Student: How does a small helical binder cover a surface where greasy, aromatic side chains lie beside charged ones that are costly to take out of water? The target is calcium-binding protein 39-like.

Its sequence is: MPLFGKSHKNPADIVRTLKENMAILVKQDKKTDKASEEVSKCLVAMKEILYGTGDKEPHTETVAQLAQELYNSGLLISLVENLQVIDFEGKKDVCQIFNNILRRQIGTRSPTVEYFCSHQEVLFVLQKGYETPGSALNCGIMLRECIRHEPLAKLVLHSEHFQHFFNYVEMETFDIASDAFATFKVRLHKI

The starting minibinder is: GFTKKDIKRIGNELIEDLKEFFKEVDEEYDEDELSDDDLRRLTKRELERFFERKYGGKLSEKELRKLAKDVIIYVLKKVINN

Co-folded model of the target and the binder:
């Protein structure tokens, strides 16, 4: 009866382990090798659930469970808030996880969009992330995905920080604008 | 630079250009024929063409980016407040 018997990458275990090790990294000025390694493993495991591995498609039930664990834990927000403690490859993993979860739809509902509408601080963290070296690119990618969803785009564009955001991203102005104008295509005709 | 009155005028021109652009896209493509990524790519190209056509060669690249930013912010605020 081997230790290699059946053990699933359980979304609840992944999210709990990630949250615990992120707390360790946040409390210290320097990354510890062990906590950083555990964070990296958790992020990869989450990506494998969301994108599948090799030719294997994602399991719909496991994706749904992971999404719910991420909402309940607040980890989507805390990962973005603490990107600076995550290594370069992990930052890219966070971005991919964030954007995948954000695109999630159940019928006509977008549950992550709904979640961020009631947890709007994530949008302000993303906008502020351009002020932090090493996080600016990934925060921009995640913010652009948010702008593809009208309820979030409205929150971003009404924000007092929106004009400052454009000052930081002059080279991305047309990218951000095109995303927003396409998102607001129907509304544009009313003016 | 450009005055607030200039920004509003140019912004209103951009609104009309985008309305016409989206009509042309709707006429050329069936509803499900164009992906969201494709629409955004075409919209970006239209924005670039609008400013380049009107002010290319008349403004430095830096001046054009500042003008475009100010105009785009004006239009976006107008769209969301409607």
């Amino acid at each position: 009866m081997p230790l290699f018997g059946k053990s699933h990458k359980n979304p609840a275990d992944i999210v709990r382990t990630l949250k615990e090790n992120m707390a360790i990294l946040v409390k210290q000025d320097k990354k510890t090798d062990k906590a950083s390694e555990e964070v990296s493993k958790c992020l990869v495991a989450m990506k494998e659930i969301l994108y599948g591995t090799g030719d294997k498609e994602p399991h719909t039930e496991t994706v749904a469970q992971l999404a719910q664990e991420l909402y309940n834990s607040g980890l989507l927000i805390s990962l973005v808030e603490n990107l600076q403690v995550i290594d370069f490859e992990g930052k890219k993993d966070v971005c991919q996880i964030f954007n995948n979860i954000l695109r999630r739809q159940i019928g006509t509902r977008s549950p992550t969009v709904e979640y961020f509408c009631s947890h709007q601080e994530v949008l302000f963290v993303l906008q502020k992330g351009y002020e932090t070296p090493g996080s600016a690119l990934n925060c921009g990618i995640m913010l652009r995905e948010c702008i593809r969803h009208e309820p979030l785009a409205k929150l971003v564009l009404h924000s007092e920080h929106f004009q400052h955001f454009f000052n930081y991203v002059e080279m991305e102005t047309f990218d951000i604008a095109s995303d927003a104008f396409a998102t607001f295509k129907v509304r544009l005709h009313k003016i | 630079g450009f005055t607030k009155k200039d920004i509003k005028r140019i912004g209103n021109e951009l609104i009309e250009d985008l309305k016409e652009f989206f009509k042309e896209v709707d006429e050329e493509y069936d509803e499900d024929e164009l992906s969201d990524d494709d629409l955004r790519r075409l919209t970006k190209r239209e924005l670039e063409r609008f400013f380049e056509r009107k002010y290319g060669g008349k403004l430095s690249e830096k001046e054009l980016r500042k003008l475009a930013k100010d105009v785009i912010i004006y239009v976006l605020k107008k769209v969301i407040n409607n």

Tutor: It has to match both shape and chemistry. The binder has 82 residues, so every higher number we mention belongs to the target. All structures and outcomes here are computed predictions, with no assay behind them.

Student: What happens with Lys19 to Val and Leu76 to Val?

Tutor: That candidate ranks far lower, so the starting design remains the template, our best so far. In helix 1, Val19 loses lysine's hydrogen bond to the Ile191 backbone. In helix 3, Val76 meets Leu157 but no longer reaches Phe166. Either shortening could be responsible.

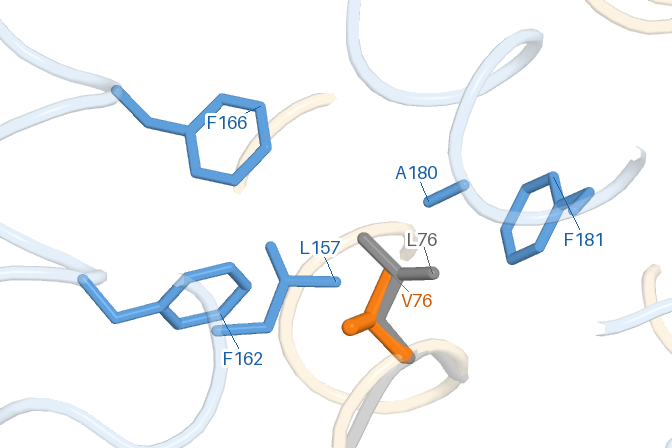
Leu76 to Val near Leu157, Phe162, Phe166 and Phe181, with the old side chain gray, the new one orange and target residues blue. Throughout, dashed lines are the polar contacts of just the one model drawn; a bond that most other predictions lack is treated as absent in the text.

Student: And Val75 to Phe?

Tutor: It is predicted to diminish binding. The ring keeps Phe181 and reaches Leu188, but the binder's Leu18 loses its own contact with Leu188. The added bulk may simply displace a neighbor.

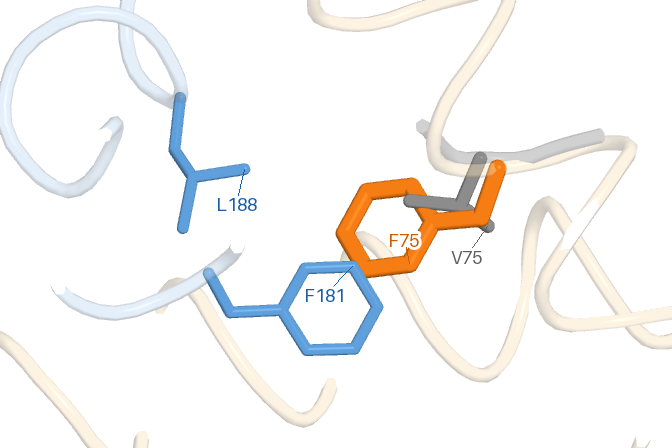
Val75 to Phe beside the target's Phe181 and Leu188.

Student: In helix 2, what about Arg40 to Met with Lys44 to Gln?

Tutor: The pair is predicted to destabilize the complex greatly. Met40 gives up a salt bridge to Asp179 and a hydrogen bond to Thr183, while Gln44 replaces the Asp175 salt bridge with a hydrogen bond. Neutral side chains seem a poorer match for this acidic stretch.

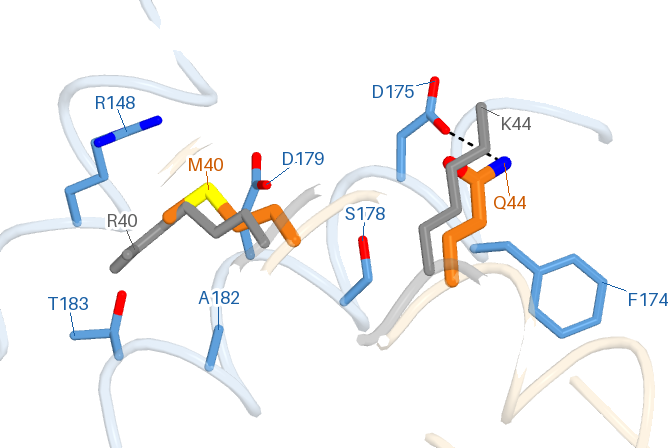
Arg40 to Met and Lys44 to Gln, with the target's Arg148, Asp175, Asp179 and Thr183.

Student: How do Phe22 to Tyr and Ile72 to Phe fare?

Tutor: They are predicted to boost binding, and both enter the template. Phe72 keeps isoleucine's contacts with Phe174, Ala177 and Phe181 and adds Thr173, plausibly filling this aromatic region better. Tyr22 retains Lys185 and Leu188 but lets go of Phe181 and Ala182. This candidate alone cannot divide the credit.

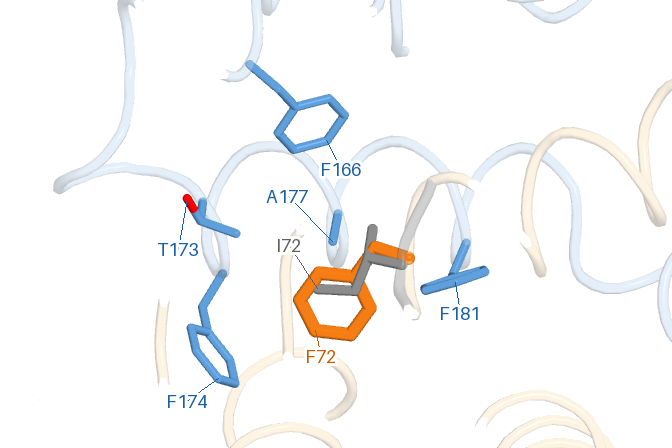
Ile72 to Phe among the target's Thr173, Phe174, Ala177 and Phe181.

Student: What does Ile73 to Leu do?

Tutor: It ranks higher and is carried forward. Leu73 trades Gln163 for Phe162 while keeping Phe166, which the binder's Phe72 now touches too. Moving the branch away from the backbone may improve the fit, although the Arg40 salt bridge to Asp179 and the Lys69 hydrogen bond to Asn167 disappear.

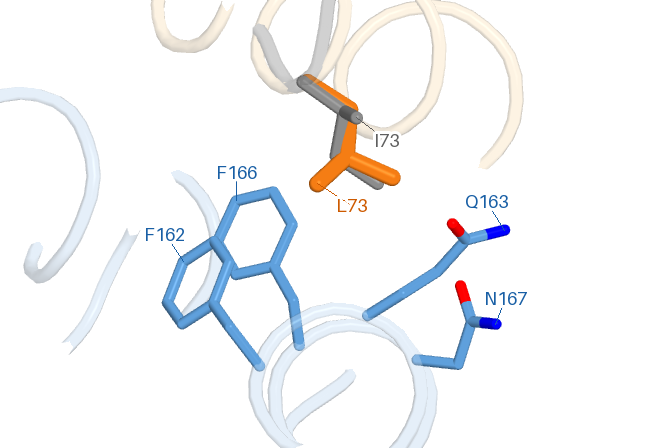
Ile73 to Leu against the target's Phe162, Gln163 and Phe166.

Student: And Lys78 to Trp with Val79 to Glu?

Tutor: Predicted binding diminishes sharply. Trp78 finds no lasting partner, and Glu79 abandons valine's contacts with Phe184, Arg187 and Ile191 to pair with Lys185. The binder shifts, and its Asp26 loses that same lysine. A charge at the formerly nonpolar position 79 may drive the rearrangement.

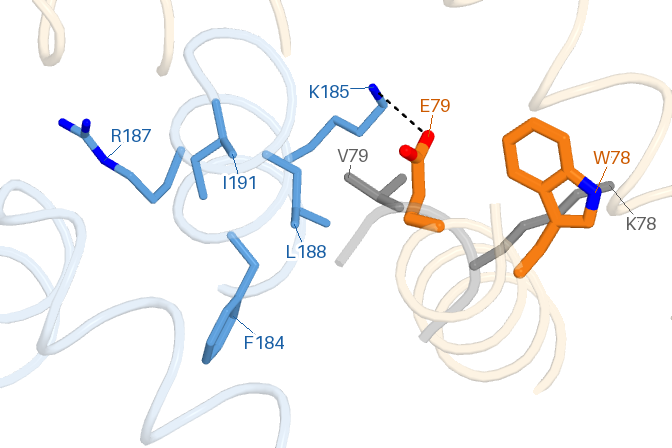
Lys78 to Trp and Val79 to Glu, with the target's Phe184, Lys185, Arg187 and Ile191.

Student: What about Ile15 to Leu plus Leu73 to Ser?

Tutor: This one ranks lower. Leu15 only grazes Ile191, where isoleucine rests against it, and the small, polar Ser73 keeps Phe162 but loses Phe166. Both mutations appear to thin the nonpolar contact.

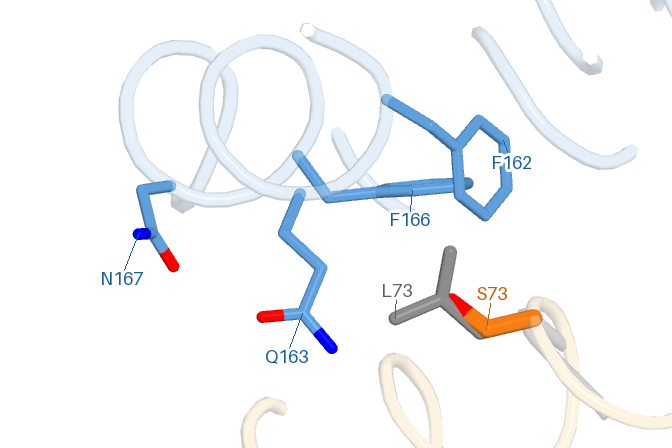
Leu73 to Ser near the target's Phe162 and Phe166.

Student: Does reversing a charge, Asp26 to Arg, matter?

Tutor: The ranking is about the same, and the template keeps Asp26. The salt bridge to Lys185 vanishes with nothing steady in its place, suggesting that it contributes little.

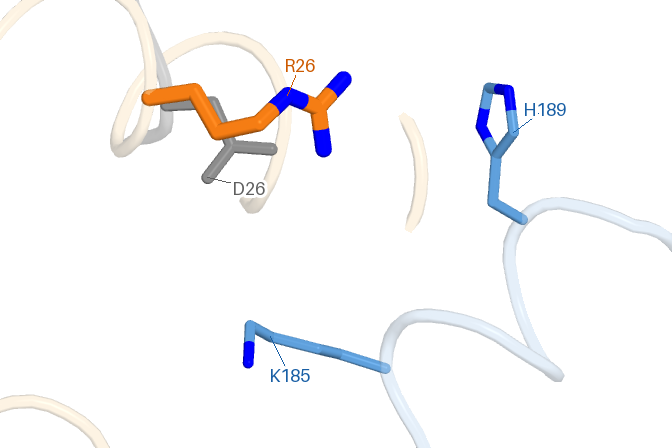
Asp26 to Arg, with the target's Lys185 and His189.

Student: What comes of Lys69 to Arg and Ile80 to Asp?

Tutor: They rank far lower. The binder can no longer be placed reliably, so its new contacts are unknown. In the template, Lys69 lies against Phe166 and Asn167, and Ile80 against Leu157, His158 and Phe184. Burying aspartate there could be costly, though Arg69 may share the blame.

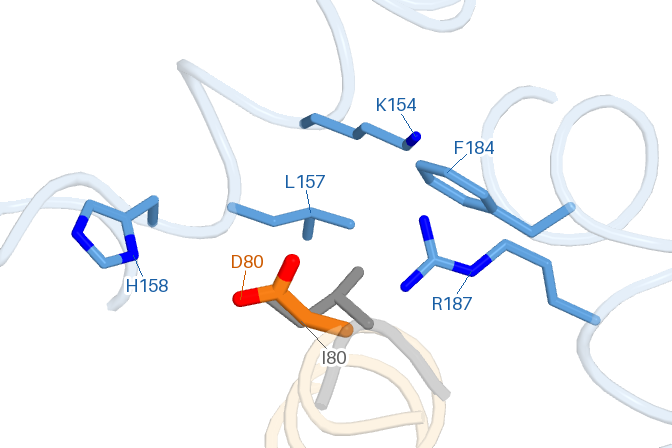
Ile80 to Asp near the target's Leu157, His158 and Phe184.

Student: And Arg40 to Val with Phe72 to Tyr?

Tutor: A large destabilization of the complex is predicted. Val40 loses Asp179 and the hydrogen bond to Thr183. Tyr72 gains a hydrogen bond to Ser178 but leaves Thr173 and Phe174, so satisfying its hydroxyl may pull the ring out of position.

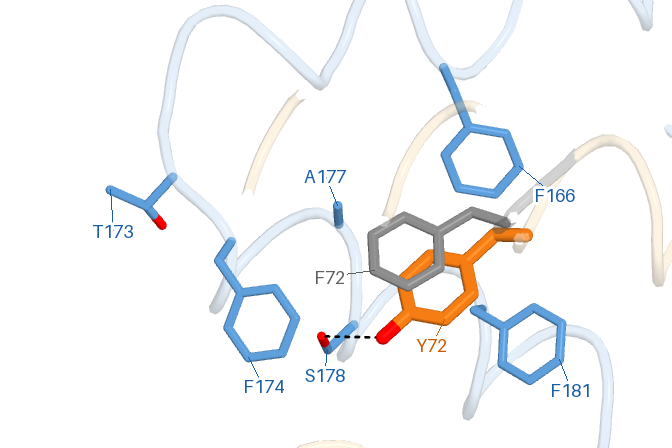
Phe72 to Tyr among the target's Thr173, Phe174, Ser178 and Phe181.

Student: How about Arg40 to Gln with Leu73 to Val?

Tutor: That ranks far lower too. Gln40 hydrogen-bonds to Ser178 instead of Thr183 and loses Arg148 and Ala182. Val73 still touches Phe162 and Phe166, but the binder's Phe72 loses Phe166. Each candidate replacing Arg40 falls steeply, which hints that arginine matters despite the like charge of Arg148, though each carries a second mutation.

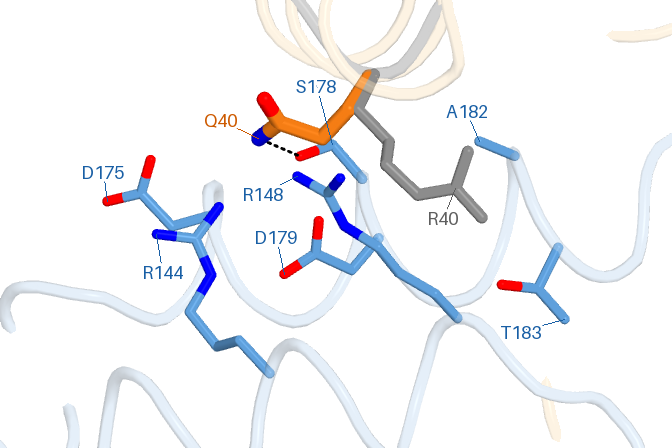
Arg40 to Gln, with the target's Arg148, Ser178, Asp179 and Thr183.

Student: What do Leu76 to Phe and Val79 to Ile give?

Tutor: A predicted boost in binding, and both join the template. Phe76 keeps Leu157, Ala180 and Phe181 while adding Phe162, Phe166 and Ala177. Ile79 exchanges Ile191 for Phe181 and Leu188, and its backbone hydrogen-bonds to Arg187. Together, the larger side chains seem to fill this hydrophobic surface more completely.

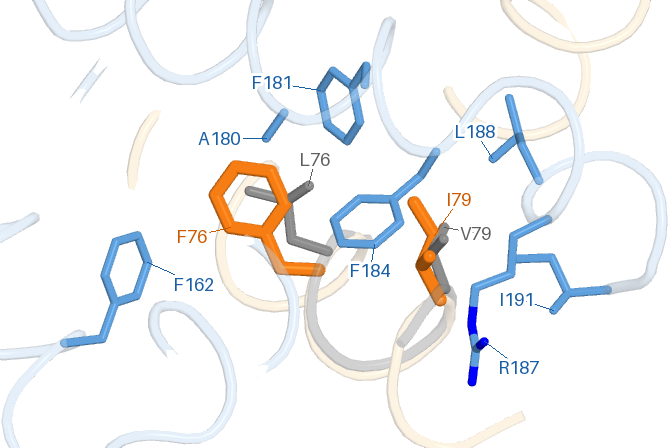
Leu76 to Phe and Val79 to Ile against the target's Phe162, Phe181, Phe184 and Leu188.

Student: And Asp6 to Glu with Leu73 to Ile?

Tutor: The candidate ranks lower. Neither residue at position 6 has a steady target partner, whereas Ile73 loses Phe162. That points to position 73 and agrees with the earlier preference for leucine.

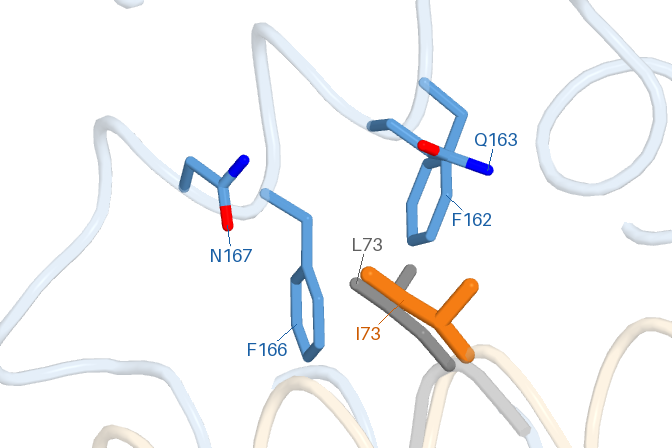
Leu73 to Ile beside the target's Phe162, Gln163 and Phe166.

Student: What is the effect of Lys69 to Tyr?

Tutor: It is predicted to diminish binding. Lysine touches Thr173 and hydrogen-bonds to the backbone of Asn167 and Val169. Tyrosine stays against Phe166 and Asn167 but bonds to the Gln163 backbone instead. A flexible amine probably suits the carbonyls at this helix end better.

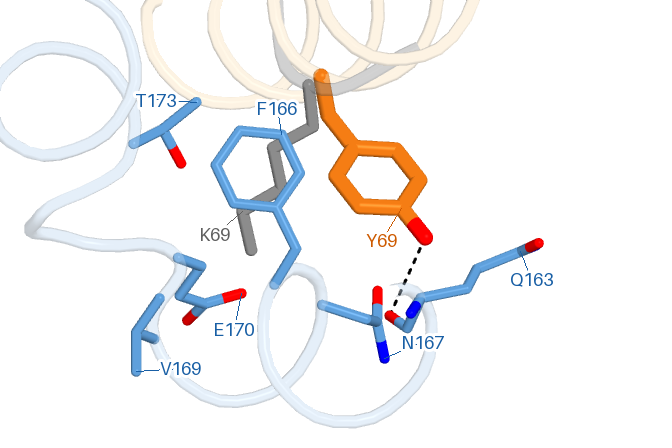
Lys69 to Tyr, with the target's Gln163, Phe166, Asn167 and Val169.

Student: And Ala68 to Leu?

Tutor: It ranks far lower. Leu68 keeps Phe174 and adds Thr173, but the binder's Leu64 loses Phe174, and Tyr22 and Lys69 each lose a hydrogen bond to the target's backbone. Alanine's small size seems to let the surrounding residues settle.

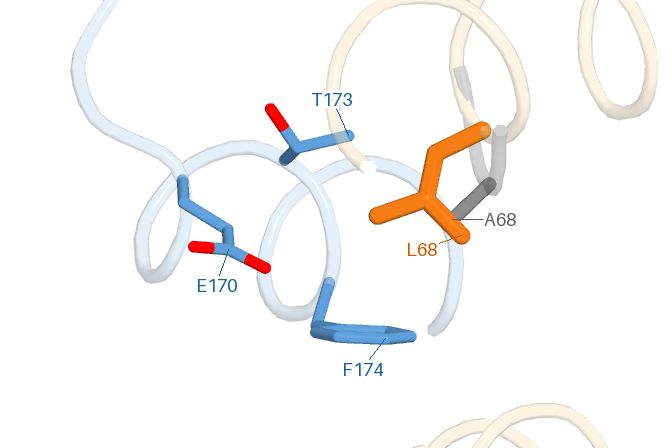
Ala68 to Leu next to the target's Thr173 and Phe174.

Student: What about Asp26 to Pro with Ile79 to Met?

Tutor: Predicted binding is essentially unchanged, so the template stays. Met79 preserves the contacts with Phe181, Phe184 and Leu188 while losing Arg187. Pro26 drops the Lys185 salt bridge, which again looks dispensable.

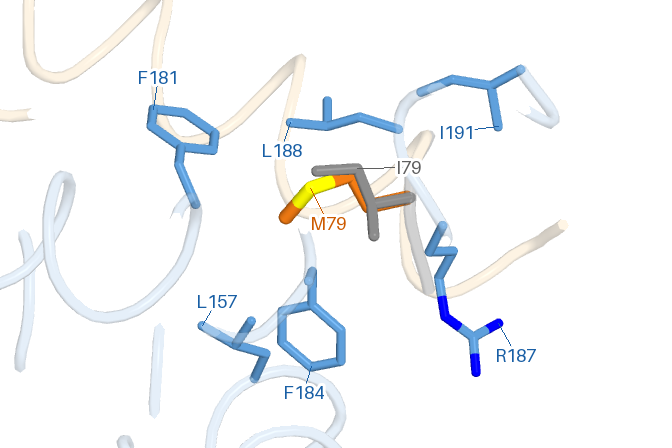
Ile79 to Met among the target's Phe181, Phe184, Arg187 and Leu188.

Student: How does Phe51 to Ile fare?

Tutor: It is predicted to destabilize the complex severely. Phe51 in helix 2 rests against Phe174, and with isoleucine no dependable bound arrangement emerges. The ring may be needed for that contact or for the binder's own fold; the contacts cannot settle which.

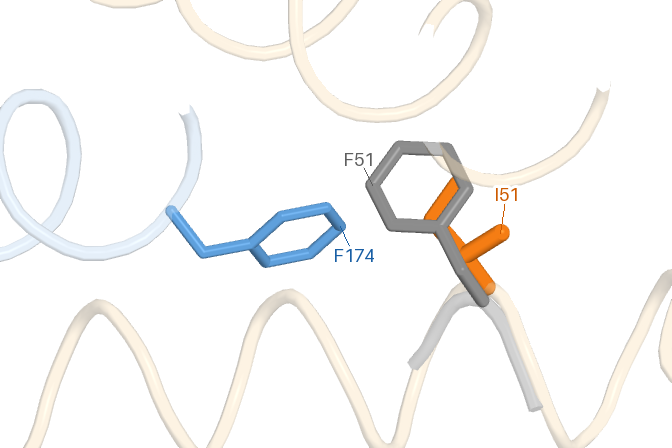
Phe51 to Ile by the target's Phe174, with the variant laid onto the template's pose.

Student: And Tyr22 to Phe?

Tutor: It ranks about level, and Tyr22 stays. Phenylalanine swaps a hydrogen bond to the Ala182 backbone for nonpolar contact with Phe181 and Ala182. This even trade suggests that Phe72 supplies the gain in their earlier pairing.

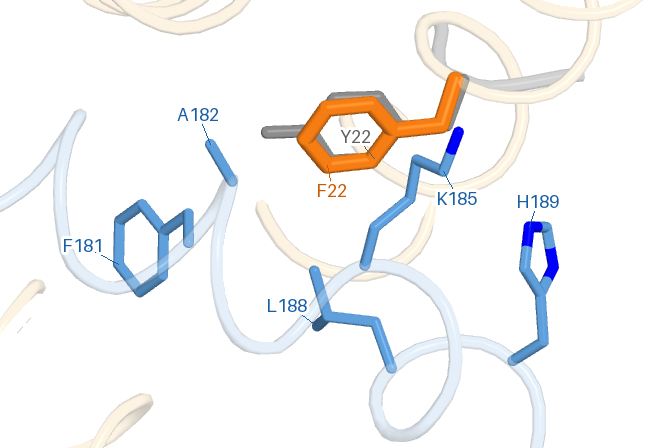
Tyr22 to Phe near the target's Phe181, Ala182, Lys185 and Leu188.

Student: Which design comes out best?

Tutor: The one carrying Phe22 to Tyr, Ile72 to Phe, Ile73 to Leu, Leu76 to Phe and Val79 to Ile. It ranks far higher than the start, with a confidently predicted interface.

Its sequence is: GFTKKDIKRIGNELIEDLKEFYKEVDEEYDEDELSDDDLRRLTKRELERFFERKYGGKLSEKELRKLAKDVFLYVFKKIINN

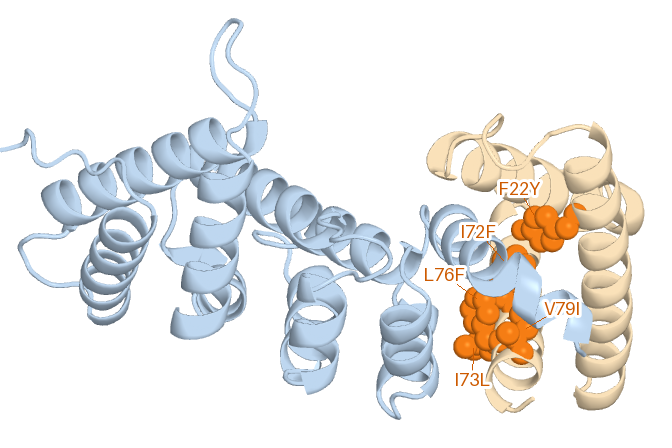
The final complex, with the target pale blue, the binder pale orange and side chains that differ from the start as orange spheres.

Student: So what does this target want from a binder?

Tutor: The predictions favor a closely fitted hydrophobic face on helix 3, covering the target's Phe162, Phe166, Phe174, Phe181 and Phe184. That means phenylalanine at 72 and 76, leucine at 73, isoleucine or methionine at 79 and isoleucine at 80, supported by Phe51 from helix 2. Around that core, they favor Lys69 toward the target's backbone, and probably Arg40 and Lys44 toward Asp179 and Asp175. Position 22 accepts phenylalanine or tyrosine, and 26 is tolerant.

They argue against extra bulk at 68 and 75. Less certainly, because those mutations come in pairs, they also disfavor smaller residues at 73 and 76, a hydroxyl on the ring at 72, and acids at 79 and 80.